# Fitting a nanobody to a nucleotidyltransferase domain-containing protein

How can a binder cover exposed hydrophobic side chains while accommodating the charged groups around them? That is the problem at this site on a nucleotidyltransferase domain-containing protein from Bacillota. Its helices and strands offer nonpolar surface close to both acidic and basic residues, and burying a charge without a partner generally costs energy.

The target sequence is: MKKLGYRVLAEDGITVYHEREAIKINVLQAFSNIDADIFLFGSRATGKAHERSDYDIGYYADQISPQMLTELKDKLEEMPIAARVDLVDFTNLNSEFIRIALRGGVEIWKQRKKNSLFS

The starting nanobody (VHH) is: QVQLQESGGGLVQAGGSLRLSCAVSGIAVSDANLYWYRQAPGKQRELVAIILRSGSTYYADSAKGRFTISRDNTKNTVYLQMDNLKPEDTAVYYCNAKTVTDSYWGQGTQVTVSS

Structure prediction before any mutation:
Amino acid sequence: MKKLGYRVLAEDGITVYHEREAIKINVLQAFSNIDADIFLFGSRATGKAHERSDYDIGYYADQISPQMLTELKDKLEEMPIAARVDLVDFTNLNSEFIRIALRGGVEIWKQRKKNSLFS
Amino acid sequence: QVQLQESGGGLVQAGGSLRLSCAVSGIAVSDANLYWYRQAPGKQRELVAIILRSGSTYYADSAKGRFTISRDNTKNTVYLQMDNLKPEDTAVYYCNAKTVTDSYWGQGTQVTVSS
């Protein structure tokens, strides 16, 4: 179990804010040289999440290294948080399903320059 | 070694129902995003339904209101309940499990809906 920087025991939402921001930093670092849409969706984006709800994080990019994805997954799994982090590949999903999935609300973390889902 | 095996297909009259099963071994269904696809003769394979690891479900318009995707983590199995079947639902149905880095496919099960 890792400590420091990721965990605050507070009922005012600080714990959720710190872990969300830590997750965001790790994901954005992994995609720092990749032209990608990165976004939070699902219950964490719509405000209907509880403390143990998964973080559903979508990505949409052309070619992504399997090695980079494996390293990111391992890093996220090592985080000292109760919630799971789910990386969802939107790159090969049907456009209809993308529209349906994003209808629930999203928090955009990064927007790709060409052919973004959000432009 | 990951294996996905679909079952439950067959011949059914229009208006009928079928329940497809996808037995998964080698990974836990709770660790994957799970999909049903179908392919009719002479057509491209199309996505029918999704159940994310979080439990969220999504459906193609052609399936919405008639089909239900679900999973049983204890049996490590994914289901597609298909109600009010129509001849245009005739296809081979495939389950697909995607983890962060890997994608696994079943062999498919034939569904034939007669008028």

All structures and binding outcomes here are computational estimates, and none has been measured. Residues are numbered sequentially along each chain, without an antibody numbering scheme. Every substitution is made in the binder and compared with the incumbent, the best design so far.

## The CDR3 and CDR2 loops

Trial 1. What does Thr101Asn do in CDR3?

Prediction: It ranks worse than the starting design. Thr101 rests against the target's helical Thr70, whereas the asparagine variant cannot be placed reliably on the target. Trading threonine's methyl group for a polar amide may remove useful nonpolar contact, but there is no dependable structure to confirm this.

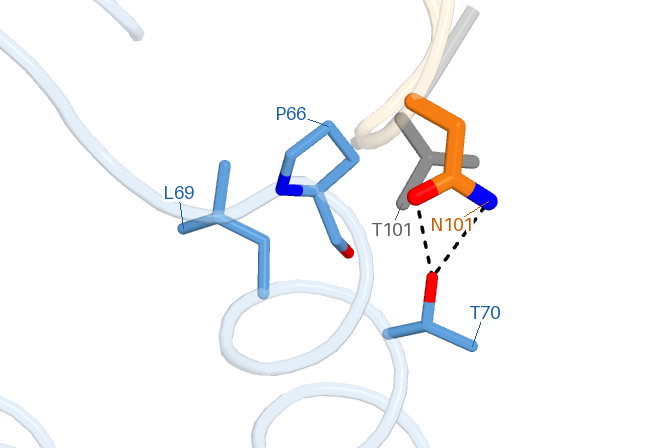
Thr101Asn, with the old side chain in gray, the new one in orange, and target Pro66, Leu69 and Thr70 in blue. Dashes in these pictures mark polar contacts in a single prediction; the description keeps to bonds found in a majority of the models.

Trial 2. How does Ser54Asn fare in CDR2?

Prediction: The substitution is computed to be strongly unfavorable. Ser54 forms a hydrogen bond with target Asp56, and with asparagine no trustworthy arrangement of the complex emerges. The amide may fit this acidic spot less well than a small hydroxyl. Serine stays.

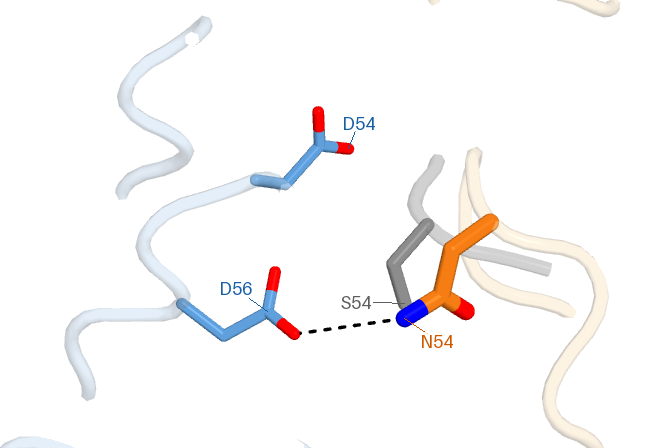
Ser54Asn beside target Asp54 and Asp56.

Trial 3. What follows from Arg53Phe in CDR2?

Prediction: The design ranks worse. Arg53 lies against target Arg84 and Asp86, makes a salt bridge with that aspartate, and hydrogen-bonds to the backbone of target Val85. A phenyl ring can make neither polar interaction, which may outweigh relief from the like charge of Arg84. The variant's own placement is uncertain, and the starting design remains the incumbent.

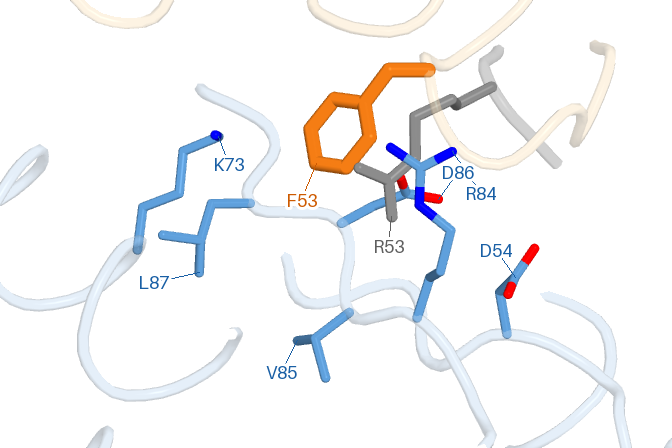
Arg53Phe with target Asp54, Lys73 and Arg84 through Leu87.

Trial 4. What is the effect of Thr101Pro in CDR3?

Prediction: It ranks better and becomes the incumbent. Where threonine meets target Thr70, proline settles against target Pro66 and Leu69. Its nonpolar ring plausibly suits this helical surface while restraining the loop.

Contacts also shift elsewhere. Binder Thr99 and Val100 gain backbone hydrogen bonds to target Lys73, although Val100 gives up its packing against that lysine. Target Asp86 gains a hydrogen bond from binder Asn33 and loses its salt bridge with binder Arg53.

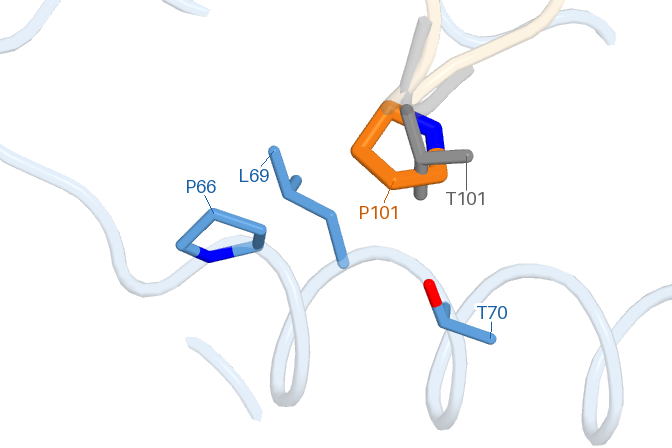
Thr101Pro beside target Pro66, Leu69 and Thr70.

## CDR2 and the target surface around it

Trial 5. With Pro101 carried forward, how does Arg53Asn compare?

Prediction: It ranks far worse. Asparagine keeps contact with target Asp86 but loses arginine's packing against target Arg84 and its hydrogen bond to the Val85 backbone. Binder Asn33 also loses its bond to Asp86, while binder Ser54 gains a backbone bond there. Removing the positive charge is evidently not enough, perhaps because the shorter side chain covers too little of the strand.

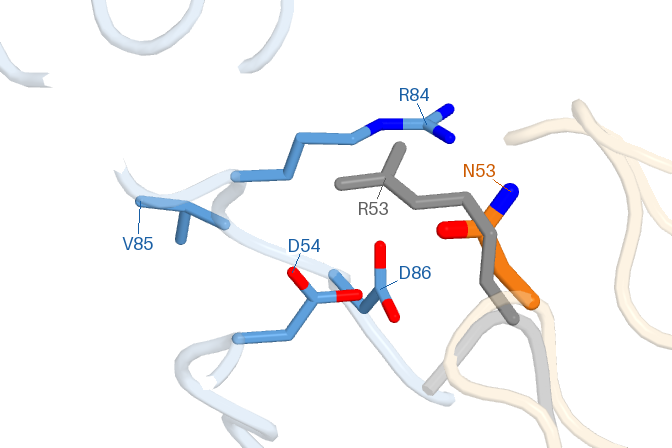
Arg53Asn with target Asp54, Arg84, Val85 and Asp86.

Trial 6. What does Tyr59Arg do at the end of CDR2?

Prediction: The ranking is essentially unchanged, so the incumbent stays. Both side chains only graze target Phe97 and Ile100. Elsewhere, binder Ile50 and Asp61 gain contact with target Leu93 and Glu96, respectively, and binder Ser54 loses its hydrogen bond to target Asp56. These shifts may offset one another or simply matter little.

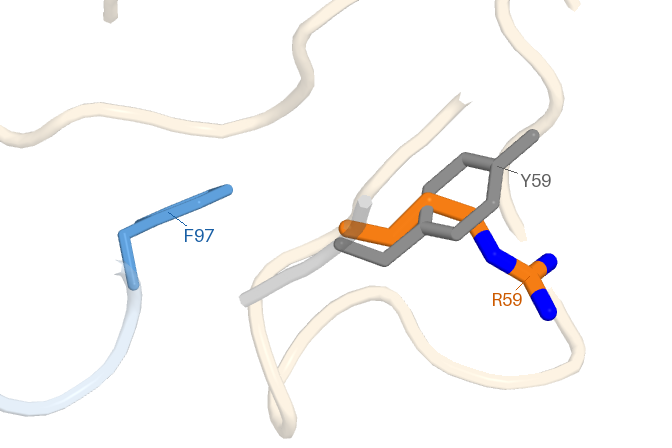
Tyr59Arg near target Phe97.

Trial 7. How does the design respond to Leu52Val in CDR2?

Prediction: The change is computed to be highly unfavorable. Leu52 nestles against target Phe41 and Val88, and the valine variant yields no reliable model of the complex. Valine is also hydrophobic, but it is shorter and branches nearer the backbone, so reach and shape probably matter here. Leucine is kept.

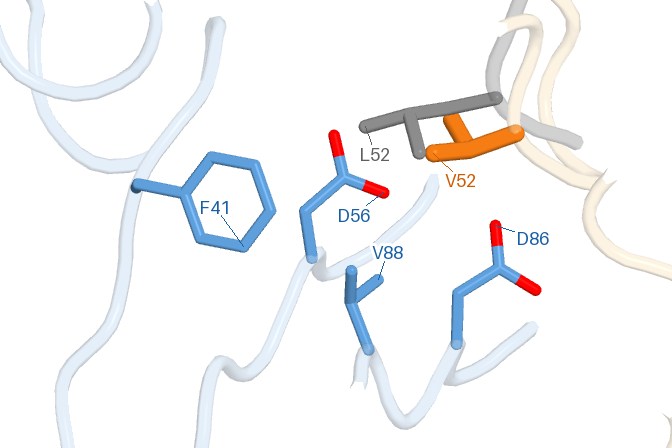
Leu52Val with target Phe41, Asp56, Asp86 and Val88.

Trial 8. Where does Ser54Tyr rank?

Prediction: It ranks worse than the incumbent. Tyrosine keeps serine's contact with target Asp54 and reaches target Arg84 and Asp86, but lacks the hydrogen bond to target Asp56. Arg84 meanwhile loses its salt bridge with binder Asp31 and its contact with binder Arg53, which now lies near the like charge of target Lys73. The bulky ring seems to gain its contacts at its neighbors' expense.

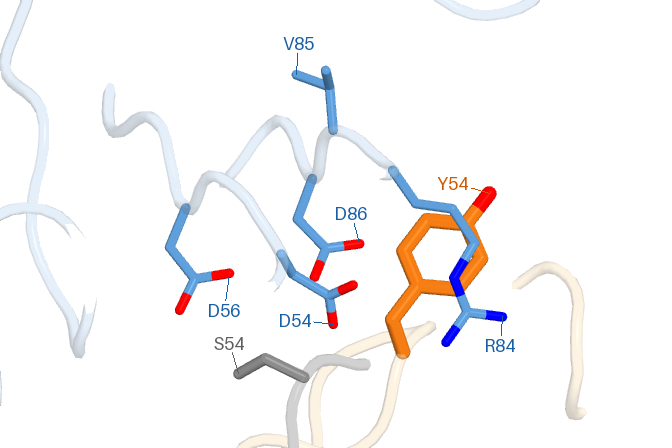
Ser54Tyr with target Asp54, Asp56, Arg84, Val85 and Asp86.

Trial 9. What does Arg53Phe do in the design carrying Pro101?

Prediction: Here it is computed to be favorable, and Phe53 joins the incumbent. The ring preserves packing against target Arg84 and Asp86 without placing a positive charge beside Arg84. The gain comes despite losing the hydrogen bond to the target's Val85 backbone and the one between binder Ser54 and target Asp56.

Only Pro101 distinguishes this background from that of trial 3. With proline present, Arg53 has already lost its salt bridge and binder Asn33 partners Asp86, so the arginine probably costs less to replace.

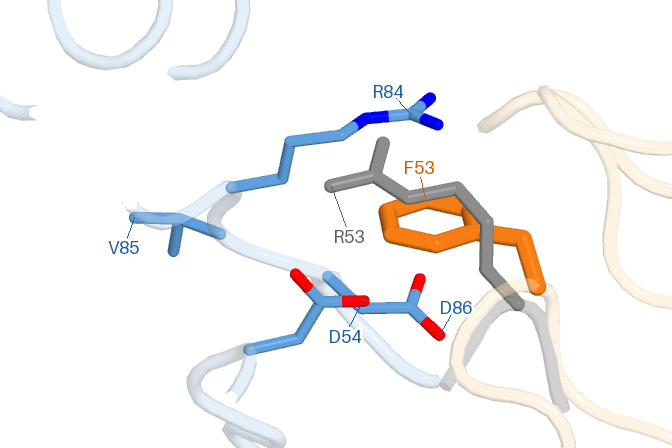
Arg53Phe with target Asp54, Arg84, Val85 and Asp86.

Trial 10. How does Tyr59Met fare in CDR2?

Prediction: The design ranks better, and Met59 is carried forward. Like tyrosine, methionine only brushes target Phe97 and Ile100. The contacts do not explain the improvement.

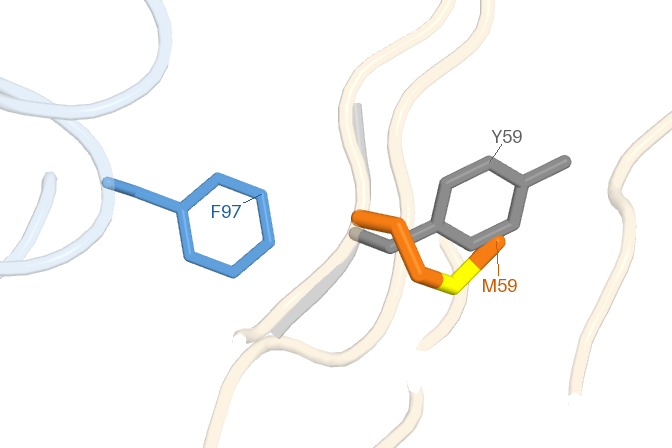
Tyr59Met near target Phe97.

Trial 11. What happens when Phe53Tyr adds a hydroxyl to the ring?

Prediction: The variant ranks far worse. In the current incumbent, Phe53 lies along target Arg84, Val85 and Asp86 and makes a backbone hydrogen bond to Arg84. Tyrosine loses that bond and the Val85 packing, while gaining hydrogen bonds to the backbone of Val85 and Asp86. Accommodating the hydroxyl may shift the residue, or cost more in lost hydration than the new bonds return.

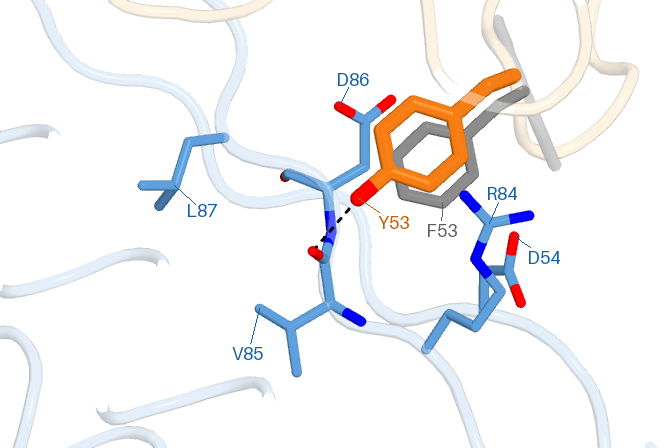
Phe53Tyr with target Asp54 and Arg84 through Leu87.

## Around the target's Arg84

Trial 12. What is the effect of Ser30Tyr in CDR1?

Prediction: It is computed to be about neutral and is not kept. The backbone hydrogen bond to target Arg84 persists, and the ring adds packing against that arginine with no evident benefit.

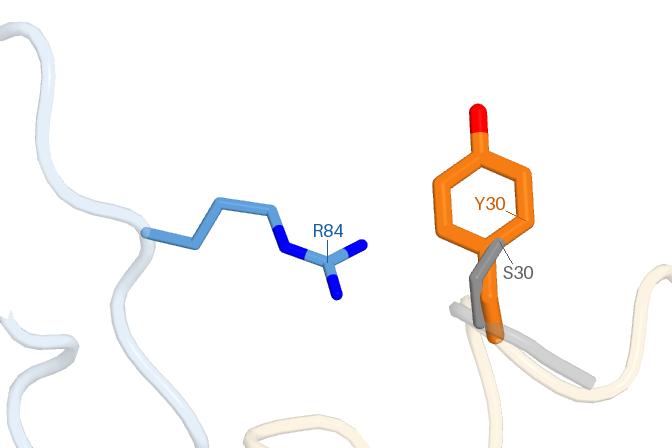
Ser30Tyr beside target Arg84.

Trial 13. How does Phe53Arg compare, with Met59 and Pro101 in place?

Prediction: Restoring arginine ranks worse. It still touches target Arg84 and Asp86, but loses the Val85 contact and the backbone bond to Arg84. It also brings like charges together without recovering the salt bridge to Asp86, which supports the interpretation of trial 9. Phenylalanine stays.

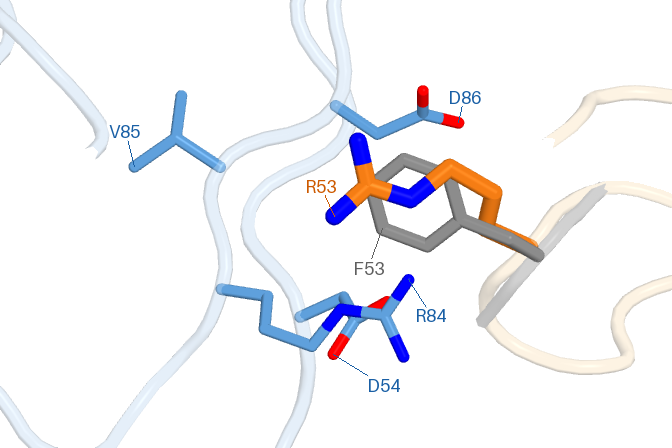
Phe53Arg with target Asp54, Arg84, Val85 and Asp86.

Trial 14. What follows from Asp31Glu in CDR1?

Prediction: The two designs rank about level, and aspartate is retained. Asp31 forms a salt bridge with target Arg84, whereas the longer glutamate makes only glancing contact. This ion pair may contribute little, as is common when water competes for both charges.

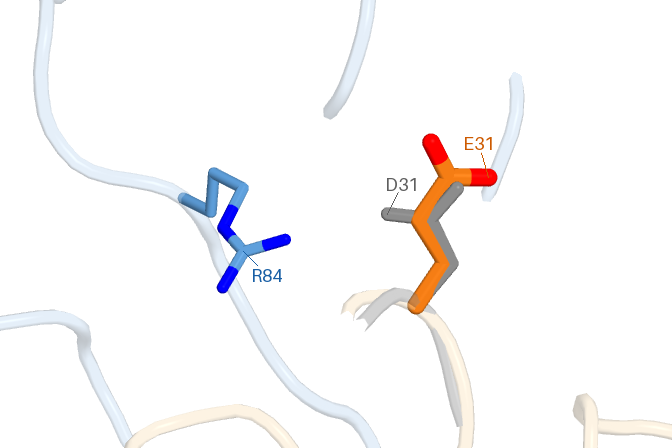
Asp31Glu beside target Arg84.

Trial 15. What does Ser30Asp do in the same loop?

Prediction: There is no appreciable change in rank, so serine remains. Aspartate keeps the backbone hydrogen bond to target Arg84 but forms no salt bridge. The similar results for serine, tyrosine and aspartate suggest that this position acts mainly through its main chain.

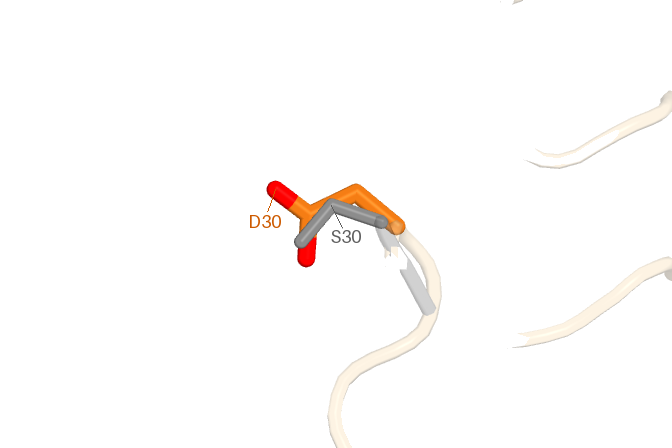
Ser30Asp, with no target residue close enough to be drawn.

## CDR3 and the base of CDR1

Trial 16. How does the design respond to Pro101Ala in CDR3?

Prediction: Alanine is computed to be unfavorable. The incumbent's proline fits against target Pro66, Leu69 and Thr70, while alanine scarcely reaches Pro66 and Thr70. Binder Val100 also exchanges its backbone hydrogen bond to target Lys73 for packing, reversing part of the shift in trial 4. Proline, which is kept, appears to supply both contact surface and loop shape.

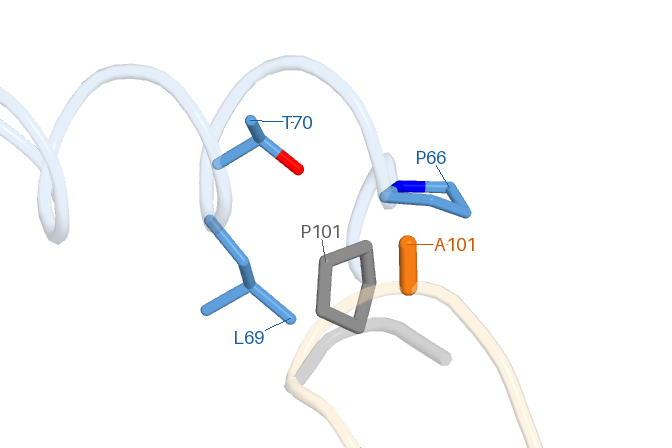
Pro101Ala beside target Pro66, Leu69 and Thr70.

Trial 17. Where does Tyr35Gln, in CDR1, rank?

Prediction: It ranks far worse, and the incumbent stands. Tyr35 has only marginal contact with target Val88 and Leu93, and glutamine only with Leu93, which hardly explains so large an effect. Binder Val100 also loses its backbone bond to target Lys73, so the aromatic ring may help hold CDR3 in position.

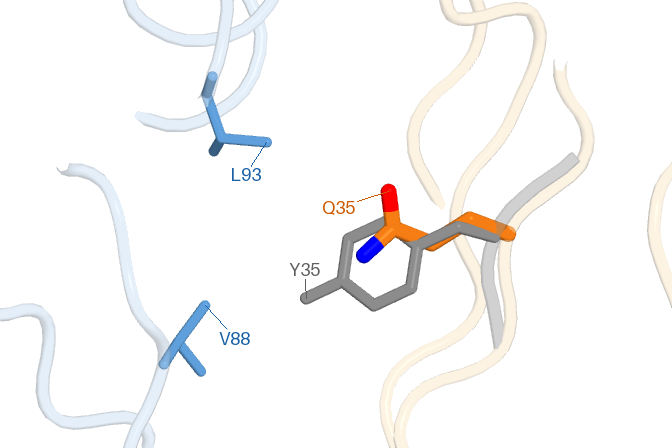
Tyr35Gln near target Val88 and Leu93.

## The whole interface

The best design carries Arg53Phe/Tyr59Met/Thr101Pro. It ranks far better than the starting nanobody, and its interface is predicted with confidence.

Its sequence is: QVQLQESGGGLVQAGGSLRLSCAVSGIAVSDANLYWYRQAPGKQRELVAIILFSGSTYMADSAKGRFTISRDNTKNTVYLQMDNLKPEDTAVYYCNAKTVPDSYWGQGTQVTVSS

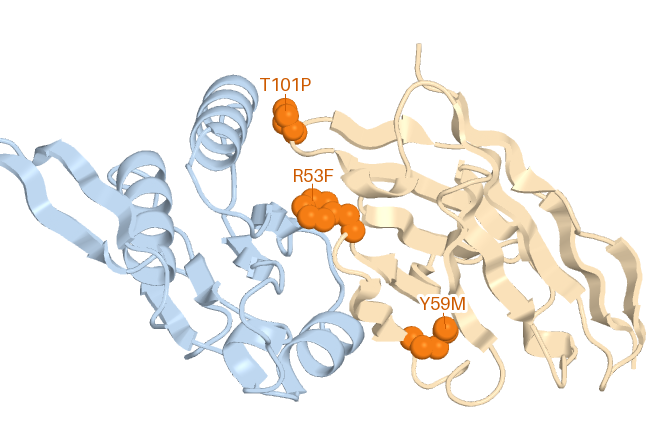
The final complex, with the target in pale blue, the binder in pale orange, and side chains that differ from the start as orange spheres.

What does this target want from a binder? The predictions favor closely fitting nonpolar side chains: leucine at binder position 52 against target Phe41 and Val88, proline at 101 against the helix bearing target Pro66 and Leu69, and, once that proline is present, phenylalanine at 53 along the target's Arg84 to Asp86 strand. They also favor a small serine at 54, tyrosine at 35 and methionine at 59, although the last two make little direct contact.

In the model, binder Leu47, Ile50, Tyr58 and Ala60 surround target Phe97, while binder Asn33 hydrogen-bonds to target Asp86 and the backbone of binder Thr99 and Val100 engages target Lys73. None of these binder residues is tested by substitution. Binder positions 30 and 31 tolerate the alternatives tried.

The predictions disfavor valine at 52, asparagine or tyrosine at 54, glutamine at 35, and alanine or asparagine at 101. With Pro101 in place, they also disfavor a positive charge, a short amide or a ring hydroxyl at 53, where a plain aromatic ring ranks best even though the strand it faces is charged.